Researcher: The target is an acyl-CoA thioesterase-like N-terminal HotDog domain-containing protein from Acinetobacter, possibly just one domain of it: MAFDLKACIDSLQPPAIHTFLGGKIESIQQDEWQAVISYQPRPEFANPMGQLQGGMLCSMLDDAMGLFAMLAQEGAPTVTVMMNISFLRPCQLEQVEVQVSFVRQGRRFSNIEAVAYQHAKAVAKATAAFTPV

The starting design is a 78-residue minibinder: SPFSDGDDDNGPYATVTIVNEYFFDEDGKIASVTATVVVVLHDDGNDKPSVFERRLDWNDPDVDFKYLEFLVEAMKDV

Here is the predicted structure of the unmutated complex.
């Protein structure tokens, strides 16, 4: 299978939301179906306590899983059937590291999971179901 | 660390669920997508969970802003 991951990444036109969230693909481990995407929150993303607003964290996980789903399908379009995000700890107004994993299940659906980390602790977990079109 | 908080010690303090409904045209191409977004706050100082729901049309050119605005407002206290 001669899929060129670098060419795929270079040809992607990320959504404006990805850039707004400060997203950056840090690494892709294609053999393990995993990727790491970091996010650099802006000061405007703070809640009144100076922490990362939960809605912005939700958007980061959504963005990361969506980008990884596209990469895992070699840029081919996919559709998200559903997504579930669980918020575990307050998230600081600092870099968020999202680890995304492709989990193969069934013949017609792909499952992706993501975990957001700060300081080696999970602040949120997410799962999503995708199908190719 | 022996004193680290467990990731699921008390369960999540909030959850967000997004379910997409796809409508296809006669050629089998996606014509529209409607999302139902549900935010549940489990630990917001109330005895019962707070639930917020919004329907969004992904064909709406302003949908990304409406999505973010809904999430920020629903989760403003967490």
């Amino acid at each position: 299978m001669a899929f060129d991951l670098k060419a795929c990444i270079d040809s992607l036109q990320p959504p404006a939301i990805h850039t707004f969230l400060g997203g950056k693909i840090e690494s892709i481990q294609q053999d393990e179906w995993q990727a790491v995407i970091s996010y650099q929150p802006r000061p405007e993303f703070a809640n009144p306590m100076g922490q990362l607003q939960g809605g912005m964290l939700c958007s980061m996980l959504d963005d990361a899983m969506g980008l990884f789903a596209m990469l895992a399908q070699e840029g081919a379009p996919t559709v998200t059937v559903m997504m579930n995000i669980s918020f575990l700890r307050p998230c600081q107004l600092e870099q968020v590291e999202v680890q995304v994993s492709f989990v193969r299940q069934g013949r017609r659906f792909s499952n992706i999971e993501a975990v957001a980390y700060q300081h080696a602790k999970a602040v949120a977990k997410a799962t999503a179901a995708f199908t190719p079109v | 660390s022996p004193f680290s908080d467990g990731d699921d010690d008390n369960g999540p303090y909030a959850t967000v669920t997004i379910v997409n409904e796809y409508f296809f045209d006669e050629d089998g191409k996606i014509a529209s997508v409607t999302a139902t977004v549900v935010v549940v706050l489990h630990d917001d100082g109330n005895d019962k969970p707070s639930v917020f729901e919004r329907r969004l049309d992904w064909n709406d050119p302003d949908v990304d802003f409406k999505y973010l605005e809904f999430l920020v407002e629903a989760m403003k206290d967490v």

How does it sit?

Modeller: Its first strand pairs with the target strand running from Val79 to Phe87, with backbone hydrogen bonds to Val81, Met83, Ile85 and Phe87. Its helix lays Leu68, Leu71, Val72 and Met75 against the target's Gln53 and the helix that follows. All structures and binding changes here are computed, with no measurement to confirm them.

Researcher: Can you tell me whether p.Asp5Tyr improves or worsens binding?

Modeller: Neither; the prediction looks neutral. This binder loop position makes no lasting target contact with either side chain. The starting design remains the parent, the best so far.

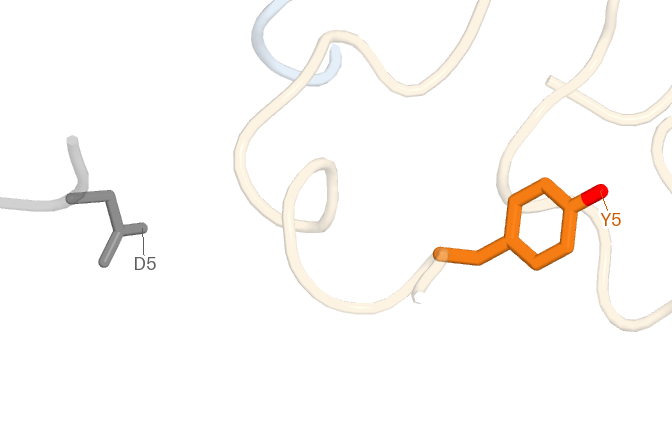
The p.Asp5Tyr site, old binder overlaid on the new pose, with the old side chain gray, the new one orange and no target residue (blue in close-ups) near enough to draw. Only one of the repeated predictions is pictured each time, with dashes for its possible hydrogen bonds; the text goes by what most predictions agree on, which may be fewer bonds.

Researcher: What happens if we go with p.Leu71Tyr?

Modeller: Predicted binding improves, making this the parent. From the binder helix, leucine touches target Gly55 and Cys58. Tyrosine also reaches Ser59 and hydrogen-bonds to target Asp62, which binder Tyr67 releases. Its length and hydroxyl plausibly suit that polar edge. Binder Phe65 also settles against target Ala16, Ile17 and Phe20, although the binder strand loses some contact.

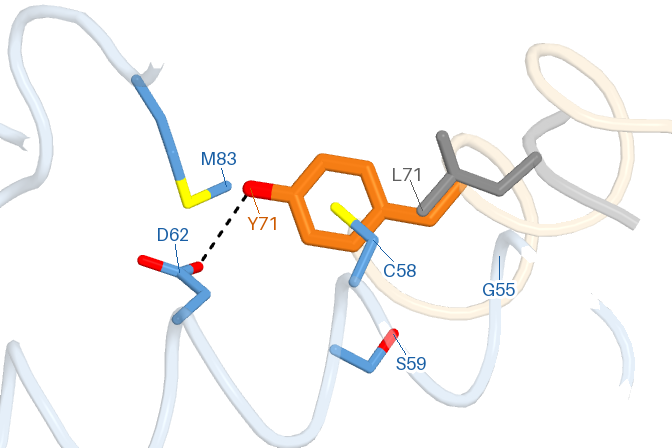
The p.Leu71Tyr replacement with target Gly55, Cys58, Ser59, Asp62 and Met83.

Researcher: Would p.Met75His make it lose grip?

Modeller: Yes, its modelled grip loosens, so the parent stays. Methionine, in the binder helix, lies against target Gly54, Gly55, Cys58 and Phe87, with a backbone hydrogen bond to Gln53. Histidine only grazes Gly54, and binder Ile18 and Phe65 lose packing too. The stiffer, more polar ring seems to seat poorly in this parent.

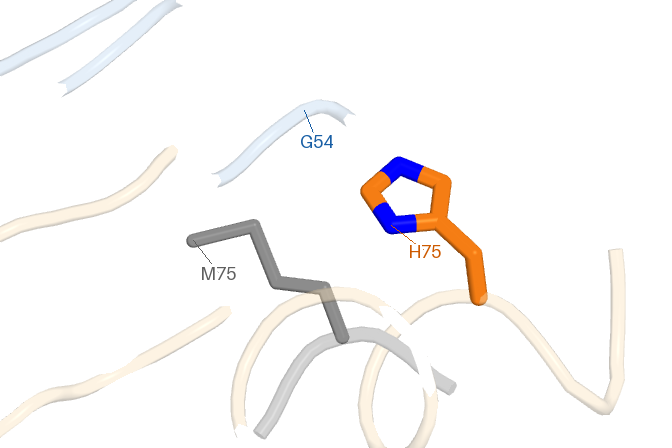
The p.Met75His replacement near target Gly54, old binder overlaid on the new pose.

Researcher: Does the binder replacement p.Asp62Asn improve or worsen binding?

Modeller: It improves the prediction and is carried forward. It removes a negative charge from a loop, but neither residue steadily touches the target, so contacts don't explain the gain.

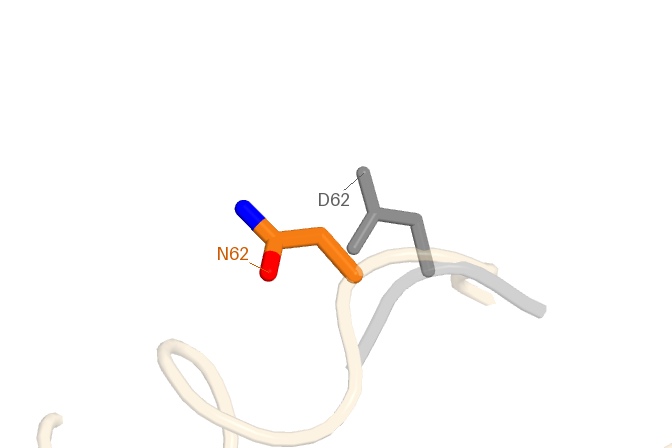
The binder's p.Asp62Asn site, with no target residue close enough to draw.

Researcher: What happens with p.Tyr71Leu?

Modeller: Predicted binding gets much weaker, and the parent keeps tyrosine. Leucine still touches target Gly55 and Cys58 but gives up Ser59 and the hydrogen bond to Asp62. Binder Asp64 leaves target Ile17, and binder Phe65 leaves Ala16 and Phe20. The strand regains some contact, but tyrosine appears to hold this parent's helix in place.

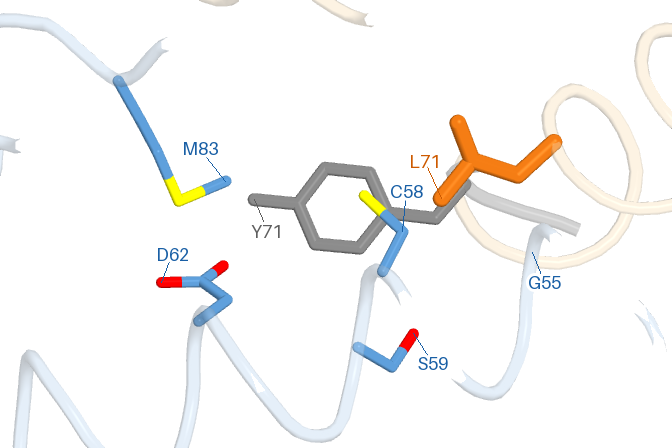
The p.Tyr71Leu replacement with target Gly55, Cys58, Ser59, Asp62 and Met83.

Researcher: Would the p.Val72Leu variant lose grip?

Modeller: Yes, it is predicted to loosen, and the parent stands. Valine, in the binder helix, touches target Met56 while its backbone hydrogen-bonds to Gln53. Leucine touches Gly55 and Met56 but loses that bond. The extra bulk may nudge the backbone away.

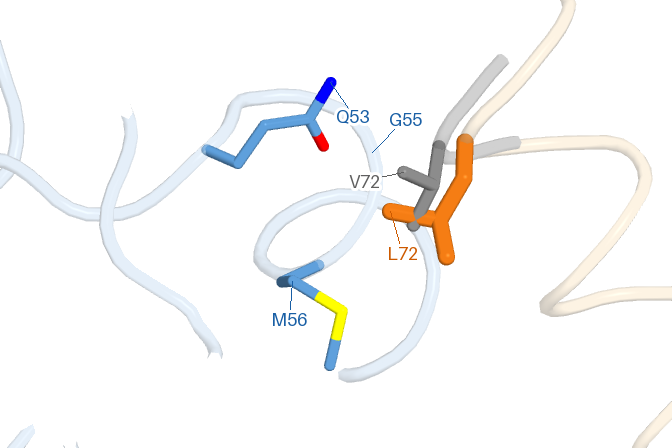
The p.Val72Leu replacement with target Gln53, Gly55 and Met56.

Researcher: Does p.Glu26Lys/p.Pro49Val/p.Tyr71Leu improve or worsen binding?

Modeller: It improves computed binding and becomes the parent. Binder positions 26, in a loop, and 49, in the third strand, have no steady target contact before or after. Leu71 retains only target Ser59, losing the bond to Asp62. Meanwhile binder Ile30 gains target Val133, Trp58 gains target Val79, and Val72 gains target Gly55, while Ile18 and Asp64 lose packing.

Since p.Tyr71Leu alone does badly in the same parent, the other replacements apparently compensate, though their shares can't be separated. Valine suits a strand better than proline and lysine reverses a charge, so they might alter the binder's shape or seating.

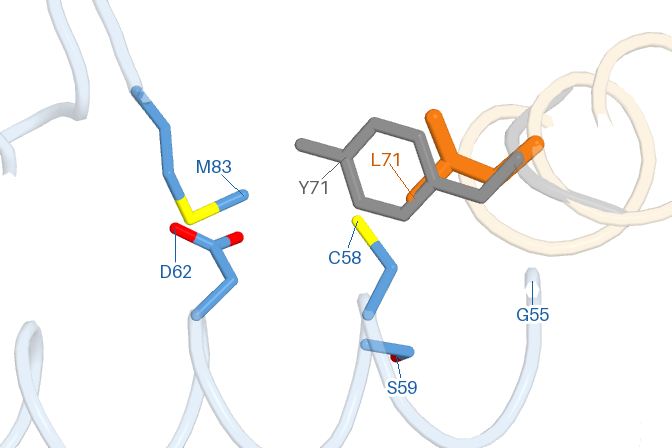
The p.Tyr71Leu part of this design with target Gly55, Cys58, Ser59, Asp62 and Met83.

Researcher: What if we go with p.Val16Ile/p.Asn20Asp/p.Leu68Phe?

Modeller: Modelled binding gets weaker, so none is kept. In the binder strand, Ile16 preserves valine's contacts with target Ile85 and Phe87. Asp20 still pairs with target Val81 but loses the hydrogen bond to Thr80's backbone, probably because a carboxylate cannot donate one as an amide can. In the helix, Phe68 keeps target Ile17 but trades Phe20 and Met56 for Ser59. No single replacement can be blamed.

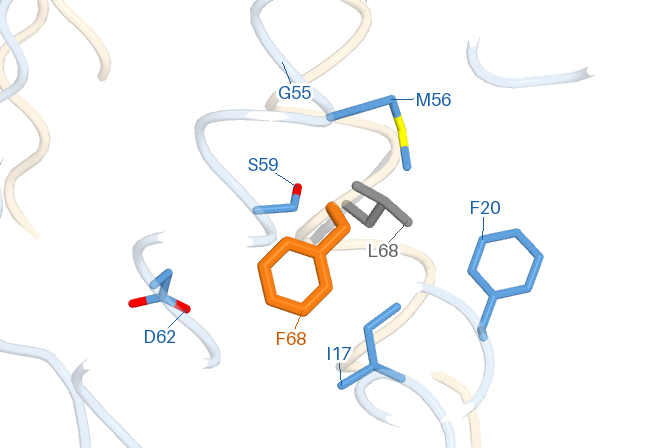
The p.Leu68Phe part of this design with target Ile17, Phe20, Gly55, Met56, Ser59 and Asp62.

Researcher: Would p.Thr17Gln cost it grip?

Modeller: No, its predicted grip stays about the same, and the parent is unchanged. Both polar residues hydrogen-bond from the binder strand to target Asn84, so length seems to matter little. Binder Ile18 regains packing with target Met83, without clear benefit.

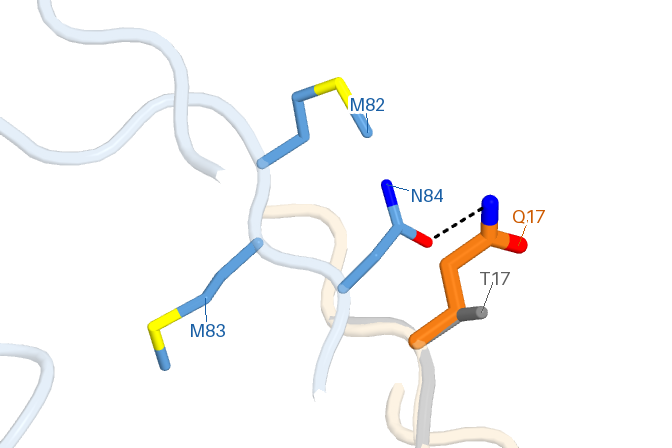
The p.Thr17Gln replacement with target Met82, Met83 and Asn84.

Researcher: Is p.Phe3Leu better or worse for binding?

Modeller: Neither; it looks neutral in the model and isn't retained. Both hydrophobic residues sit in the binder's N-terminal loop without settling on the target.

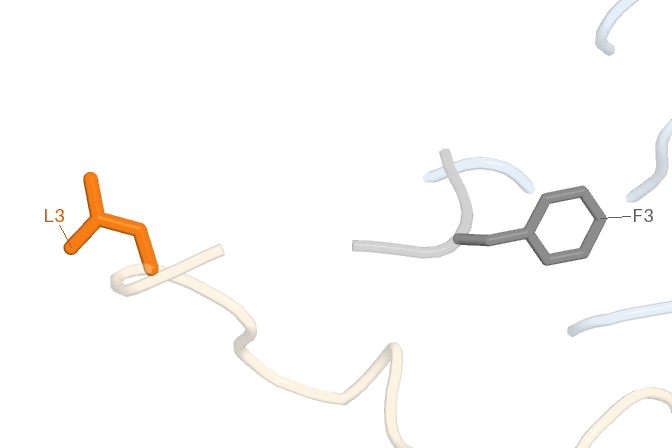
The p.Phe3Leu site, old binder overlaid on the new pose, with no target residue close enough to draw.

Researcher: What happens with p.Met75His in this parent?

Modeller: Predicted binding is roughly unchanged, and methionine stays. Here histidine preserves the backbone bond to target Gln53 and the packing against Gly54, Gly55 and Cys58, and adds Phe87. The earlier penalty therefore seems to depend on the rest of the binder, perhaps on how the helix sits with tyrosine or leucine at 71.

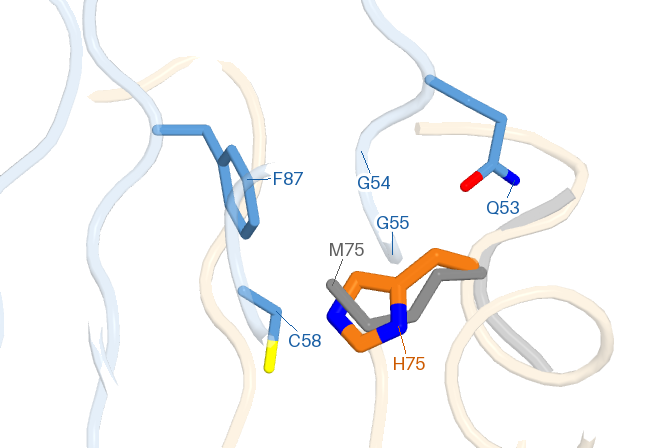
The p.Met75His replacement with target Gln53, Gly54, Gly55, Cys58 and Phe87.

Researcher: If p.Val40Ile were made, would it lose grip?

Modeller: No, the expected grip is much the same, so the parent stays. This adds a little bulk to the binder's second strand, where neither residue holds a target contact.

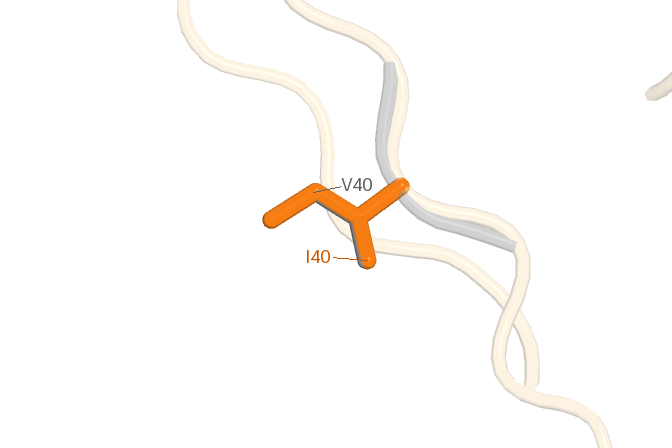
The p.Val40Ile site, with no target residue close enough to draw.

Researcher: Can you tell me whether p.Thr15Asp helps or hurts?

Modeller: Neither, by prediction, and threonine stays. Both residues rest against target Ser86 from the binder's first strand, and aspartate adds a hydrogen bond to it. That bond may merely replace one with water.

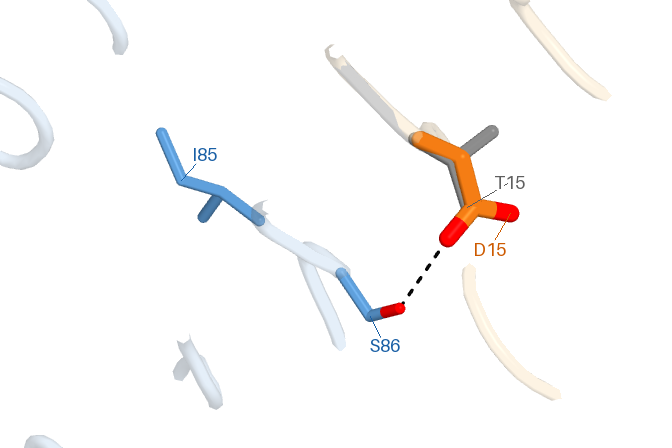
The p.Thr15Asp replacement with target Ile85 and Ser86.

Researcher: What happens with p.Val16Ser/p.Leu68Ala/p.Met75Phe?

Modeller: Little changes in computed binding, and the parent stands. Binder Ser16 keeps its backbone pairing with target Ile85 but loses Phe87. Ala68 only brushes target Ile17 and Ser59, where leucine covers Ile17, Phe20 and Met56. Phe75 keeps methionine's contacts and adds target Phe87, while binder Asp64 and Leu71 gain packing. Gains may offset losses, or these side chains may simply be forgiving.

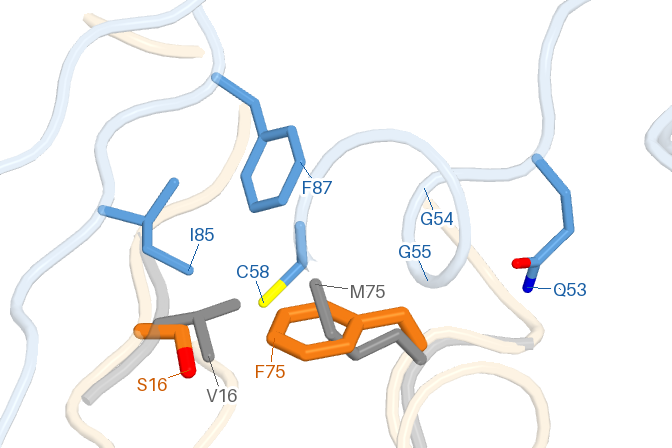
The p.Met75Phe and p.Val16Ser replacements with target Gln53, Gly54, Gly55, Cys58, Ile85 and Phe87.

Researcher: Would p.Asn20Thr loosen its grip?

Modeller: No, the modelled grip holds about level, and asparagine stays. Threonine maintains the strand pairing with target Val81 and the bond to Thr80's backbone, and its side chain also bonds to Val81's backbone. Its hydroxyl can donate a hydrogen bond, which may be why it substitutes for the amide.

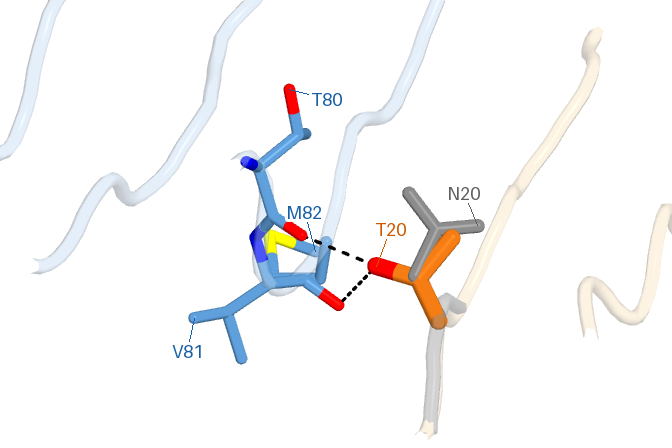
The p.Asn20Thr replacement with target Thr80, Val81 and Met82.

Researcher: Does p.Pro12Gly/p.Ile18Ala/p.Val19Arg improve or worsen binding?

Modeller: Neither; the prediction is about even, and the parent stays. In the binder loop, Gly12 gives up proline's contact with target Ser86 and just skims Phe87 and Leu88. In the strand, Ala18 keeps the backbone bond to target Met83 and nestles against it. Arg19, like valine, hardly reaches target Val81 and Met82. Backbone pairing seems to matter more here than side-chain identity.

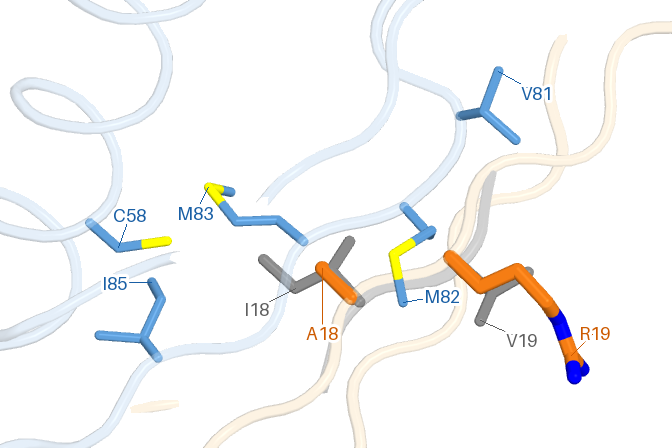
The p.Ile18Ala and p.Val19Arg replacements with target Cys58, Val81, Met82, Met83 and Ile85.

Researcher: Which design is best overall?

Modeller: The one carrying p.Glu26Lys/p.Pro49Val/p.Asp62Asn, with leucine back at 71: SPFSDGDDDNGPYATVTIVNEYFFDKDGKIASVTATVVVVLHDDGNDKVSVFERRLDWNDPNVDFKYLEFLVEAMKDV

It is predicted to bind far better than the start, with a confidently modelled interface, although none of the changed residues steadily touches the target.

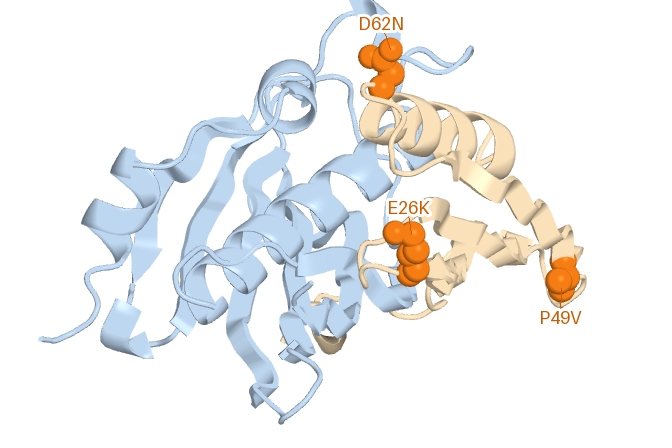
The whole final complex, target pale blue and binder pale orange, with side chains that differ from the start as orange spheres.

Researcher: So what does this target want from a binder?

Modeller: The predictions favor a strand paired along target Val81 to Phe87, with fairly tolerant side chains. They suggest a polar residue at binder 17 for target Asn84, and a hydrogen-bond donor at 20, asparagine or threonine, for Thr80's backbone. Binder Tyr13 and Tyr22 cover the strand's ends, Asp8 forms a salt bridge with target Arg89, and hydrophobic Ile30 and Trp58 reach target Val133 and Val79.

On the helix, they favor hydrophobic residues at binder 65 and 68 over the target patch around Ile17 and Phe20, compact valine at 72, and methionine or a well-seated ring at 75, preserving the backbone bonds to target Gln53. Position 71 prefers tyrosine, reaching target Asp62, in the earlier parents, while leucine serves alongside Lys26 and Val49.

They argue against leucine at 72, against combining Ile16, Asp20 and Phe68, and against assuming that a replacement at 71 or 75 behaves alike in every parent.